Designing a minibinder against a DUF305 protein

The target is a DUF305 domain-containing protein from Comamonadaceae. The site is a helical surface where nonpolar side chains lie among lysines and other polar residues.

Target sequence: MSTPTCTASNAAYAQANAKMHQDMAVPLTGDADVDFLAGMIPHHQGAVDMAEVVLKYGKDPKVKKLAQDIVAAQKKEIAIMQAWLAEKKASK

Starting binder, 85 residues: SSAEDIKRFFALFDEMMEEMLRIQRALKKAGLLSPESAYRVVKRVFARVARENPDLFRRLPFTKEIIRNFIRLSANYLKIVVENQ

Predicted structure:
Amino acid sequence: MSTPTCTASNAAYAQANAKMHQDMAVPLTGDADVDFLAGMIPHHQGAVDMAEVVLKYGKDPKVKKLAQDIVAAQKKEIAIMQAWLAEKKASK
Amino acid sequence: SSAEDIKRFFALFDEMMEEMLRIQRALKKAGLLSPESAYRVVKRVFARVARENPDLFRRLPFTKEIIRNFIRLSANYLKIVVENQ
Repeated sequence: MSTPTCTASNAAYAQANAKMHQDMAVPLTGDADVDFLAGMIPHHQGAVDMAEVVLKYGKDPKVKKLAQDIVAAQKKEIAIMQAWLAEKKASK
Repeated sequence: SSAEDIKRFFALFDEMMEEMLRIQRALKKAGLLSPESAYRVVKRVFARVARENPDLFRRLPFTKEIIRNFIRLSANYLKIVVENQ
């Protein structure tokens, strides 16, 4: 008889998901560009966090390669979105 | 343009990726790889790229905080790759 167990990867995925959900729960301003950036930054951080979980605990090289590509692309997108969000807040 | 400057910055950083991996692997073999040492490797490479391209870095639309976060994300990612190969 087996029961579900909380593995290190289960805990890590749960933590990444909870943090992402919390950080995405920001009030909407009604400016669609600002609201997209403010929500998509924590969404991307969550994707990076989950990709790093599978890089640490995963065994399938295809999945790990995809995760590597996700981190490489999305860390750059986070920097860009942060810069654009700062620009829009400064112009108000 | 800001878009071209950002594209060039990422290309320059990407060219250094294998060097940063090589250094972190050497630190791991020596028992010296840590979150702090992984961060220092990426920060030093970044500082070299900035020193070699001062006009580009002056034009980048990245605050010091944005750059620090990018370095931190890059260093953590590379450390995980090195630790799990």

Every structure and outcome here is a computed prediction, and none has been checked by experiment.

At the start, the binder's fourth helix lays I66, F70, L73, S74, Y77, I80 and N84 along the site. Its first helix adds I6, F10 and D14, and a loop adds P61 and F62. Each design makes substitutions in the best binder so far, called the reference.

Q: Do D14→E, F70→W and I80→V give better predicted affinity than the starting binder has?

A: No, far poorer. In the reference, D14 forms a salt bridge with target K76, F70 rests against target K75 and K76, and binder I80 meets target E52, L55 and K56. The variant cannot be placed reliably, so its contacts are unknown, and no single substitution can be blamed.

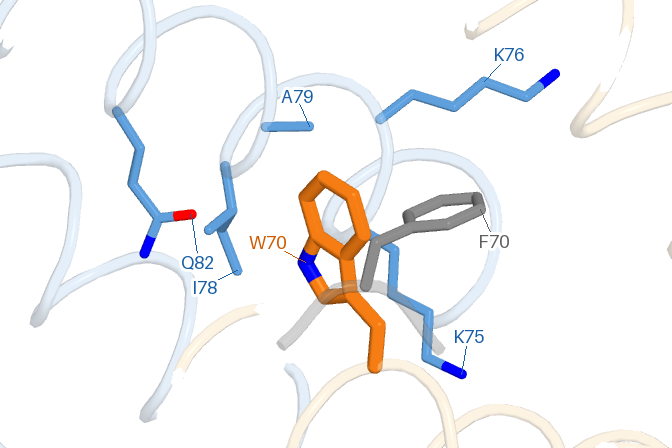
F70→W beside target K75, K76, I78, A79 and Q82, with the old side chain gray, the new one orange and target residues blue. Only one of the repeated predictions is pictured each time, with dashes for its possible hydrogen bonds; only those that persist from model to model count as bonds in the text.

Q: Would the F10→E variant be predicted to bind more weakly than the reference, or more strongly?

A: Much more weakly, most likely. F10 covers target K76 and I80, while the variant has no dependable docked position. Glutamate might seem a natural partner for lysine, but this spot probably needs a ring against the lysine's carbon chain and the isoleucine.

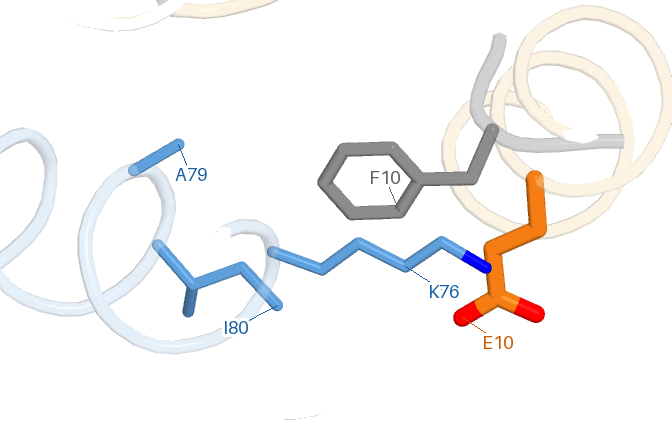
F10→E, overlaid on the reference pose, with target K76, A79 and I80.

Q: Up, down or flat: how does L73→V affect modelled binding?

A: Sharply down. L73 leans on target K75, and with valine the docking becomes uncertain. Valine is shorter and less comfortable in a helix, and either property could matter.

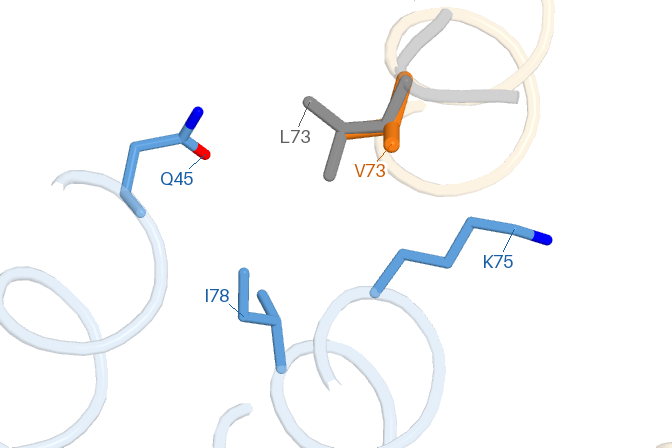
L73→V, overlaid on the reference pose, with target Q45, K75 and I78.

Q: Do R68→E and F70→Y improve on the reference's predicted affinity?

A: Yes, better affinity. Y70 keeps the ring against target K75 and K76 and adds a hydrogen bond to that K75. Binder position 68 has no lasting target contact before or after, and binder I80 loses touch with target K56. The new bond is a plausible cause, though the substitutions are not tested apart. Both carry forward into the new reference.

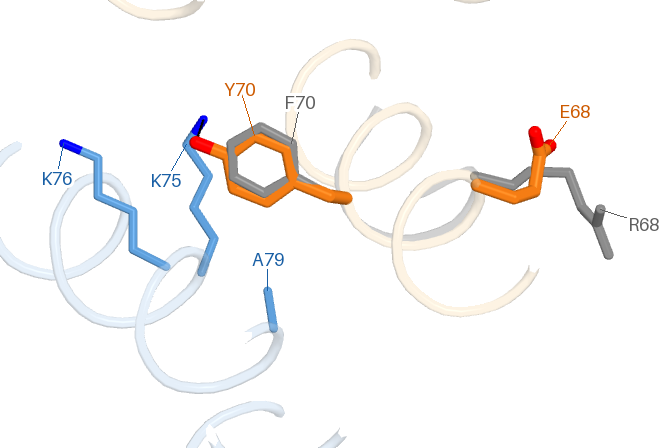
F70→Y and R68→E with target K75, K76 and A79.

Q: Would L32→R be expected to weaken binding or strengthen it?

A: Probably neither; roughly equal. This loop position makes no sustained contact with the target as leucine or arginine. The reference keeps L32.

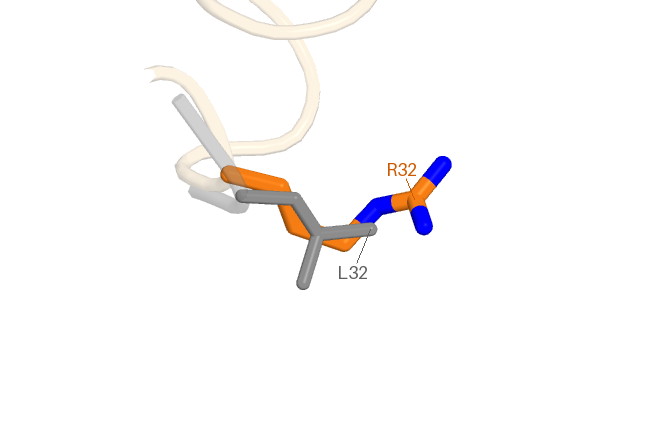
L32→R, with no target residue near enough to draw.

Q: Up, down or flat: where do Y70→W and I80→F take predicted binding?

A: Far down. Y70 engages target K75 and K76, and binder I80 touches target E52 and L55, but the variant finds no trustworthy placement. Both replacements are bulkier, so crowding is possible at either position.

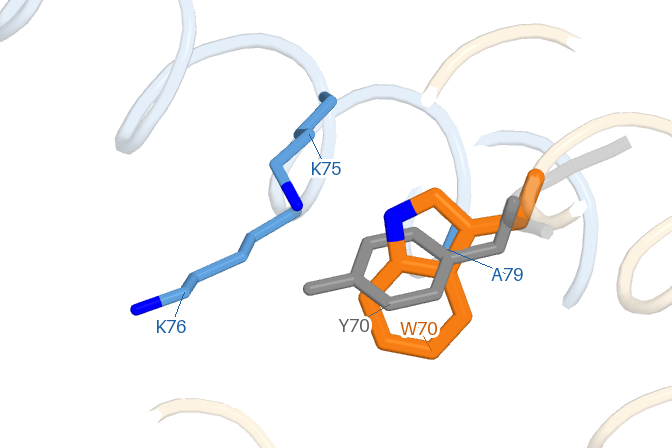
Y70→W, overlaid on the reference pose, with target K75, K76 and A79.

Q: Does a design with N69→H and Y70→F have better computed affinity than the reference?

A: No, far poorer, and its docking is unresolved. N69 only grazes target I78 and Q82 in the reference. Phenylalanine lacks the hydroxyl that Y70 offers target K75, yet the starting binder docks with F70, so the histidine or the combination may be responsible.

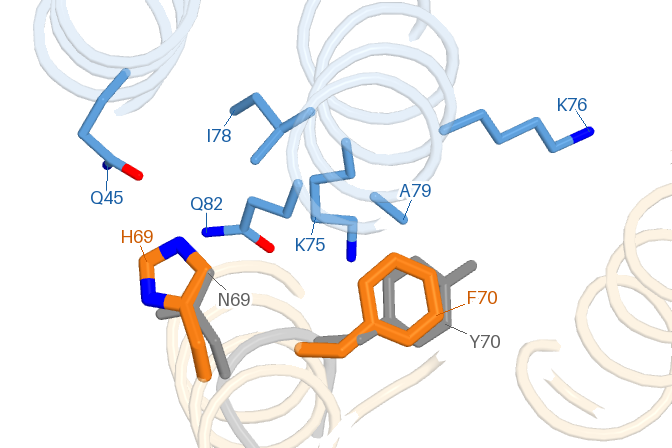
Y70→F and N69→H with target Q45, K75, K76, I78, A79 and Q82.

Q: Would the M17→E variant be predicted to bind more weakly or more strongly?

A: More strongly, most likely. Neither side chain at this first-helix position holds a steady target contact, and Y70 even loses its hydrogen bond to target K75, so the contacts do not explain the gain. A negative charge near the target's lysines may help. E17 joins the reference.

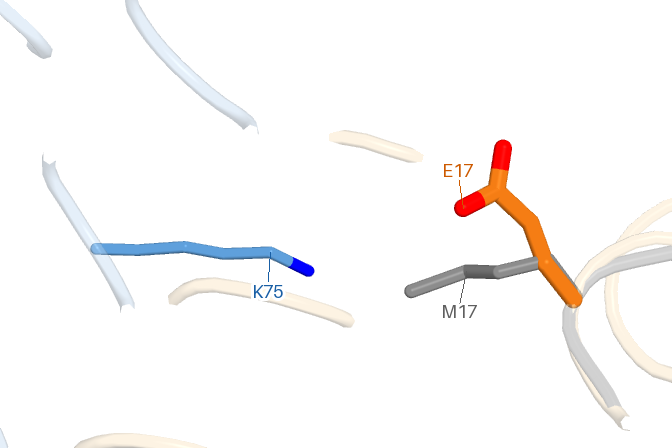
M17→E with target K75.

Q: Up, down or flat: how do F10→L, S74→T and V81→L affect modelled binding?

A: Down. L10 keeps target K76 but lets go of target I80. T74 hydrogen-bonds to target K75 as serine does, and Y70 regains its bond there. L81 settles against target L55 and Q68, where valine only brushes the glutamine, while Y77 loses target Q68. The lost packing may outweigh the gains.

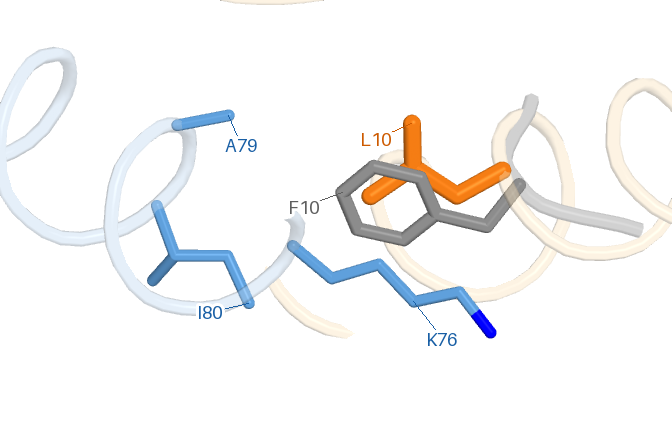
F10→L with target K76, A79 and I80.

Q: Does Y70→Q give better predicted affinity than the reference has?

A: No, poorer. Glutamine bonds to the backbone of target K75 and touches target A79, but gives up the ring's packing against target K75 and K76. F10 also loses target I80, and S74 its bond to target K75. A flexible polar chain seems a poor exchange for a broad ring.

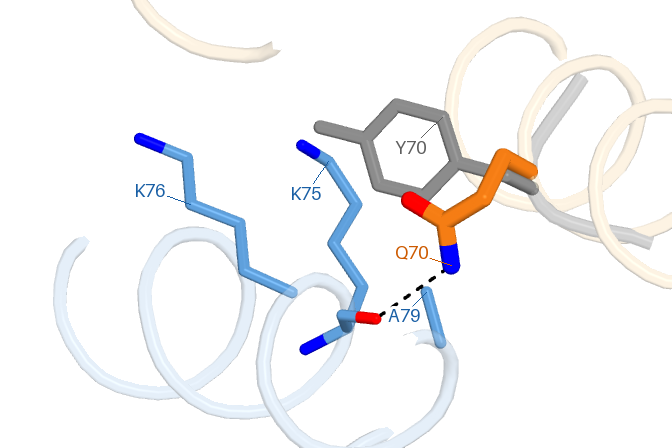
Y70→Q with target K75, K76 and A79.

Q: Would K7→L, F10→L and S74→T make expected binding weaker or stronger?

A: Much weaker, most likely. Binder position 7 stays out of contact, and L10 keeps both of phenylalanine's partners, but T74 scarcely reaches target K75. Elsewhere I6, Y77 and N84 lose target I80, L55 and K56 respectively. New hydrogen bonds from Y70 to target K75 and N84 to target K64 apparently cannot compensate.

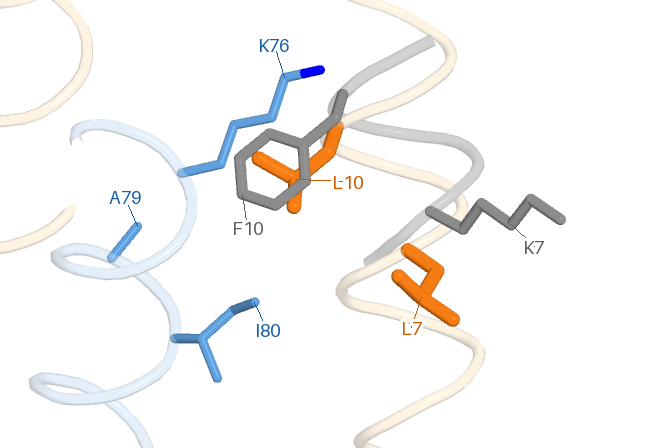
F10→L and K7→L with target K76, A79 and I80.

Q: Up, down or flat: what do V45→A, S74→T and V81→L do to predicted binding?

A: Up. The longer L81 lies against target L55 and Q68, T74 keeps the hydrogen bond to target K75, and Y70 recovers its own. Binder position 45, in the second helix, stays clear of the target. The earlier design with F10→L in place of V45→A does worse, suggesting that keeping F10 matters, though A45 may help indirectly. All three substitutions enter the reference.

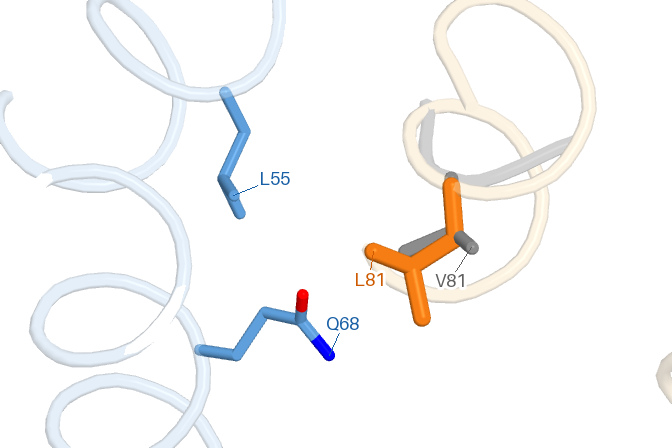
V81→L with target L55 and Q68.

Q: Does Q85→N improve computed affinity?

A: No, it is about equal. The binder's terminal residue trades a hydrogen bond to target Q68 for one to target K64, seemingly an even exchange. Q85 stays.

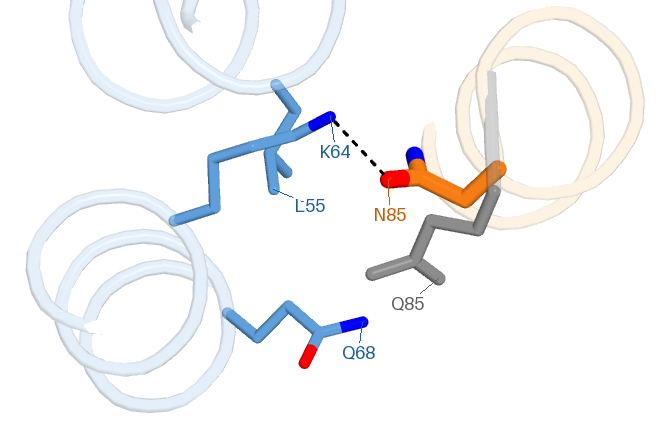
Q85→N with target L55, K64 and Q68.

Q: Would the I66→V variant be predicted to bind more weakly or more strongly?

A: Probably neither. Valine retains target A79 and Q82 and loses target A83, a contact that appears dispensable here. The reference keeps I66.

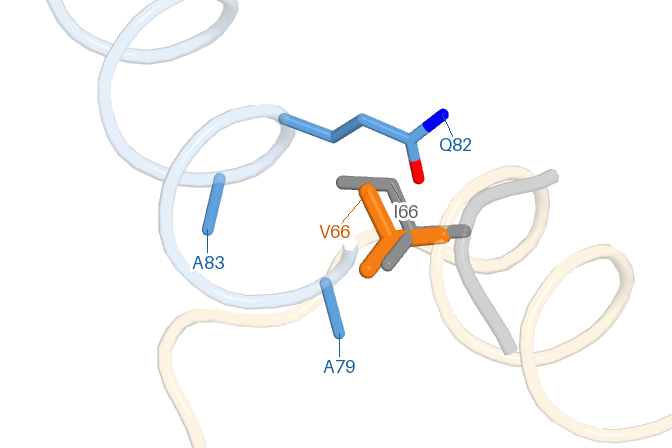
I66→V with target A79, Q82 and A83.

Q: Up, down or flat: how does modelled binding respond to F62→Y and Q85→L?

A: Steeply down. The loop's ring moves from target A79 and A83 to target A83 and A86, and L85 gives up the hydrogen bond to target Q68. I6 and F10 lose target I80 and K76 respectively, as the first helix picks up target A83 and E87. This suggests a shift into a less favorable position.

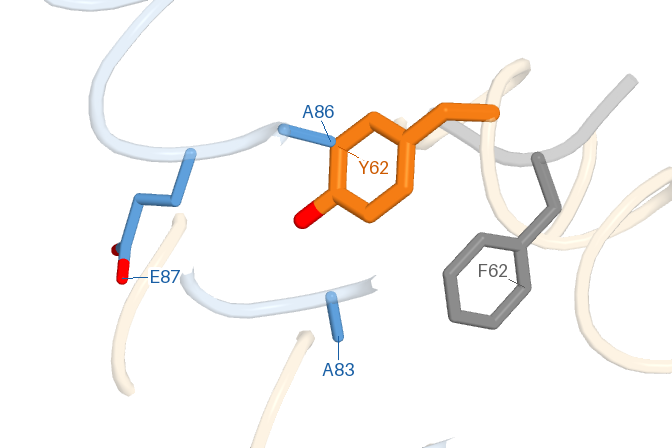
F62→Y, with the old binder overlaid on the new pose, beside target A83, A86 and E87.

Q: Do F10→Y and T74→I give better predicted affinity than the reference has?

A: No, far poorer, with no reliable bound arrangement. Isoleucine cannot supply threonine's hydrogen bond to target K75, and tyrosine adds a hydroxyl where F10 meets target K76 and I80. Either could be costly.

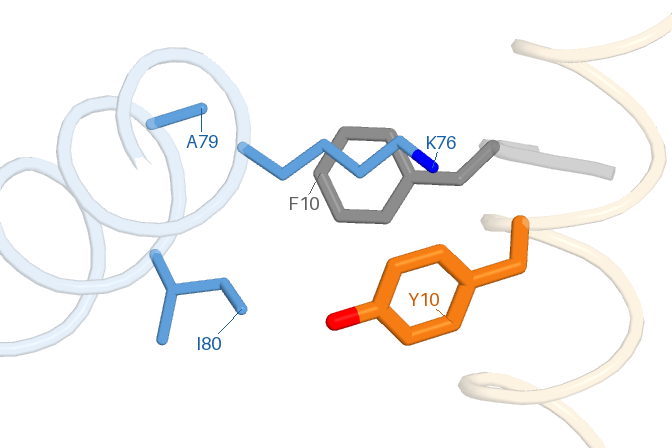
F10→Y, overlaid on the reference pose, with target K76, A79 and I80.

Q: Would F10→N, Y70→Q and L81→Y be expected to weaken binding or strengthen it?

A: Weaken it greatly, most likely. N10 hardly reaches target K76, Q70 again swaps ring packing for target A79 and the backbone of target K75, and Y81 loses leucine's hold on target L55 and Q68. D14's salt bridge also disappears. Binder F9 and F13 take up target I80 and K76, apparently without replacing what is lost.

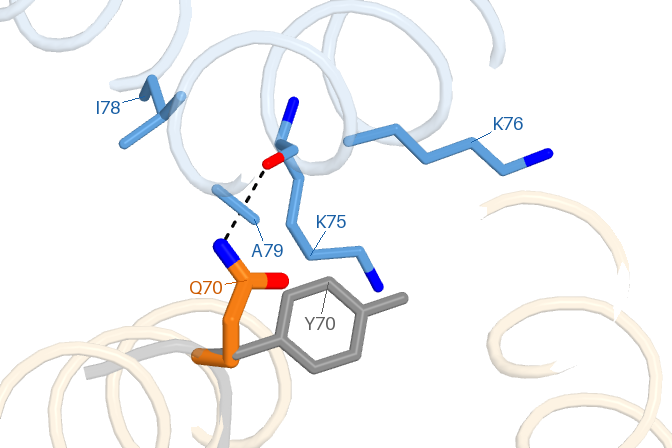
Y70→Q with target K75, K76, I78 and A79.

Q: Up, down or flat: how do Y77→I and L81→V affect predicted binding?

A: Far down. I77 keeps target L55 and V71 but loses target Q68, which V81 only skims, and V81 no longer reaches target L55. Y70's bond to target K75 also goes. The smaller side chains probably leave this patch poorly covered.

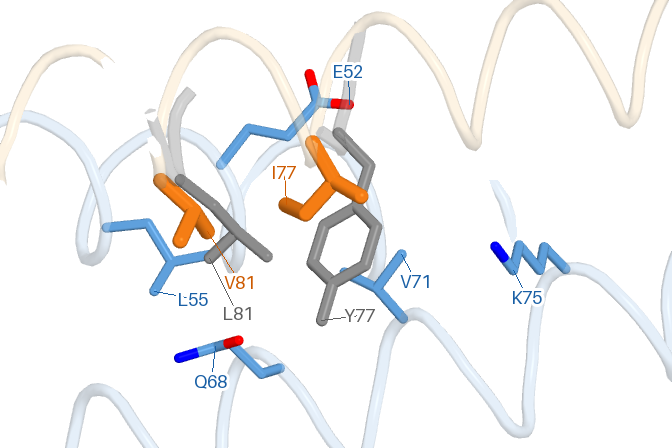
Y77→I and L81→V with target E52, L55, Q68, V71 and K75.

Q: Does a design with F62→Y, Y77→W and I80→F have better computed affinity?

A: No, far poorer. W77 and F80 keep their predecessors' partners, but binder N76 loses its hydrogen bond to target E52. Y62 leaves target A79 and bonds to target E87, while I6 and F10 again lose target I80 and K76. Both designs containing Y62 show this shift, which casts suspicion on it without isolating it.

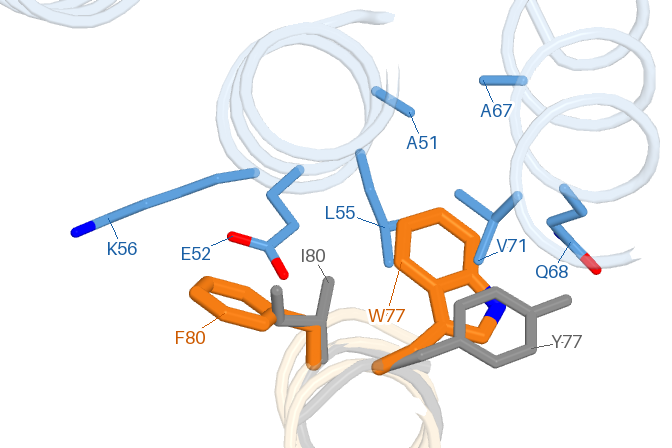
Y77→W and I80→F with target A51, E52, L55, K56, A67, Q68 and V71.

The best design overall carries M17→E, V45→A, R68→E, F70→Y, S74→T and V81→L. It is predicted to bind far better than the start, and its interface is modelled with confidence.

Final sequence: SSAEDIKRFFALFDEMEEEMLRIQRALKKAGLLSPESAYRVVKRAFARVARENPDLFRRLPFTKEIIENYIRLTANYLKILVENQ

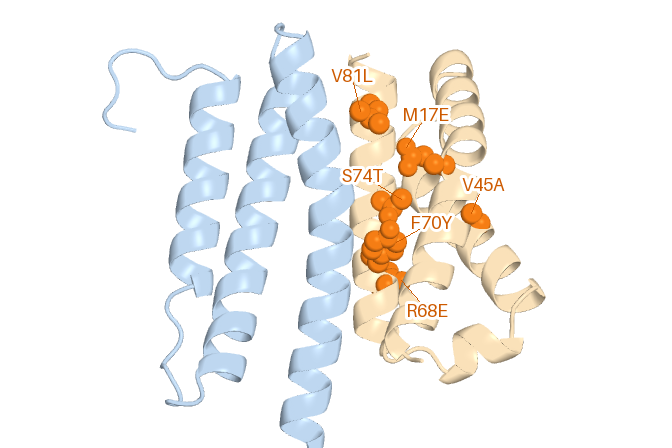
The whole final complex, with the target pale blue, the binder pale orange and side chains that differ from the start as orange spheres.

So what does this target want? The predictions favor treating target K75 and K76 as both packing surfaces and polar partners. That means phenylalanine at binder position 10, tyrosine at 70 and leucine at 73, with a small hydroxyl side chain at 74 and the salt bridge from D14 retained. Around target L55, Q68 and V71, they favor binder Y77 with L81, while binder I80 covers target E52 and L55. Near target A79, they favor binder F62 and accept isoleucine or valine at 66. Binder E17 is favored too, despite having no steady contact.

The predictions argue against glutamate at binder position 10, glutamine at 70 and valine at 73. With less certainty, because these come only in combinations, they also discourage other replacements of F10, tyrosine at 62, isoleucine at 77, and bulkier rings at 70, 77, 80 or 81. Above all, they favor keeping the existing packing intact, since an added hydrogen bond does not appear to repay its loss.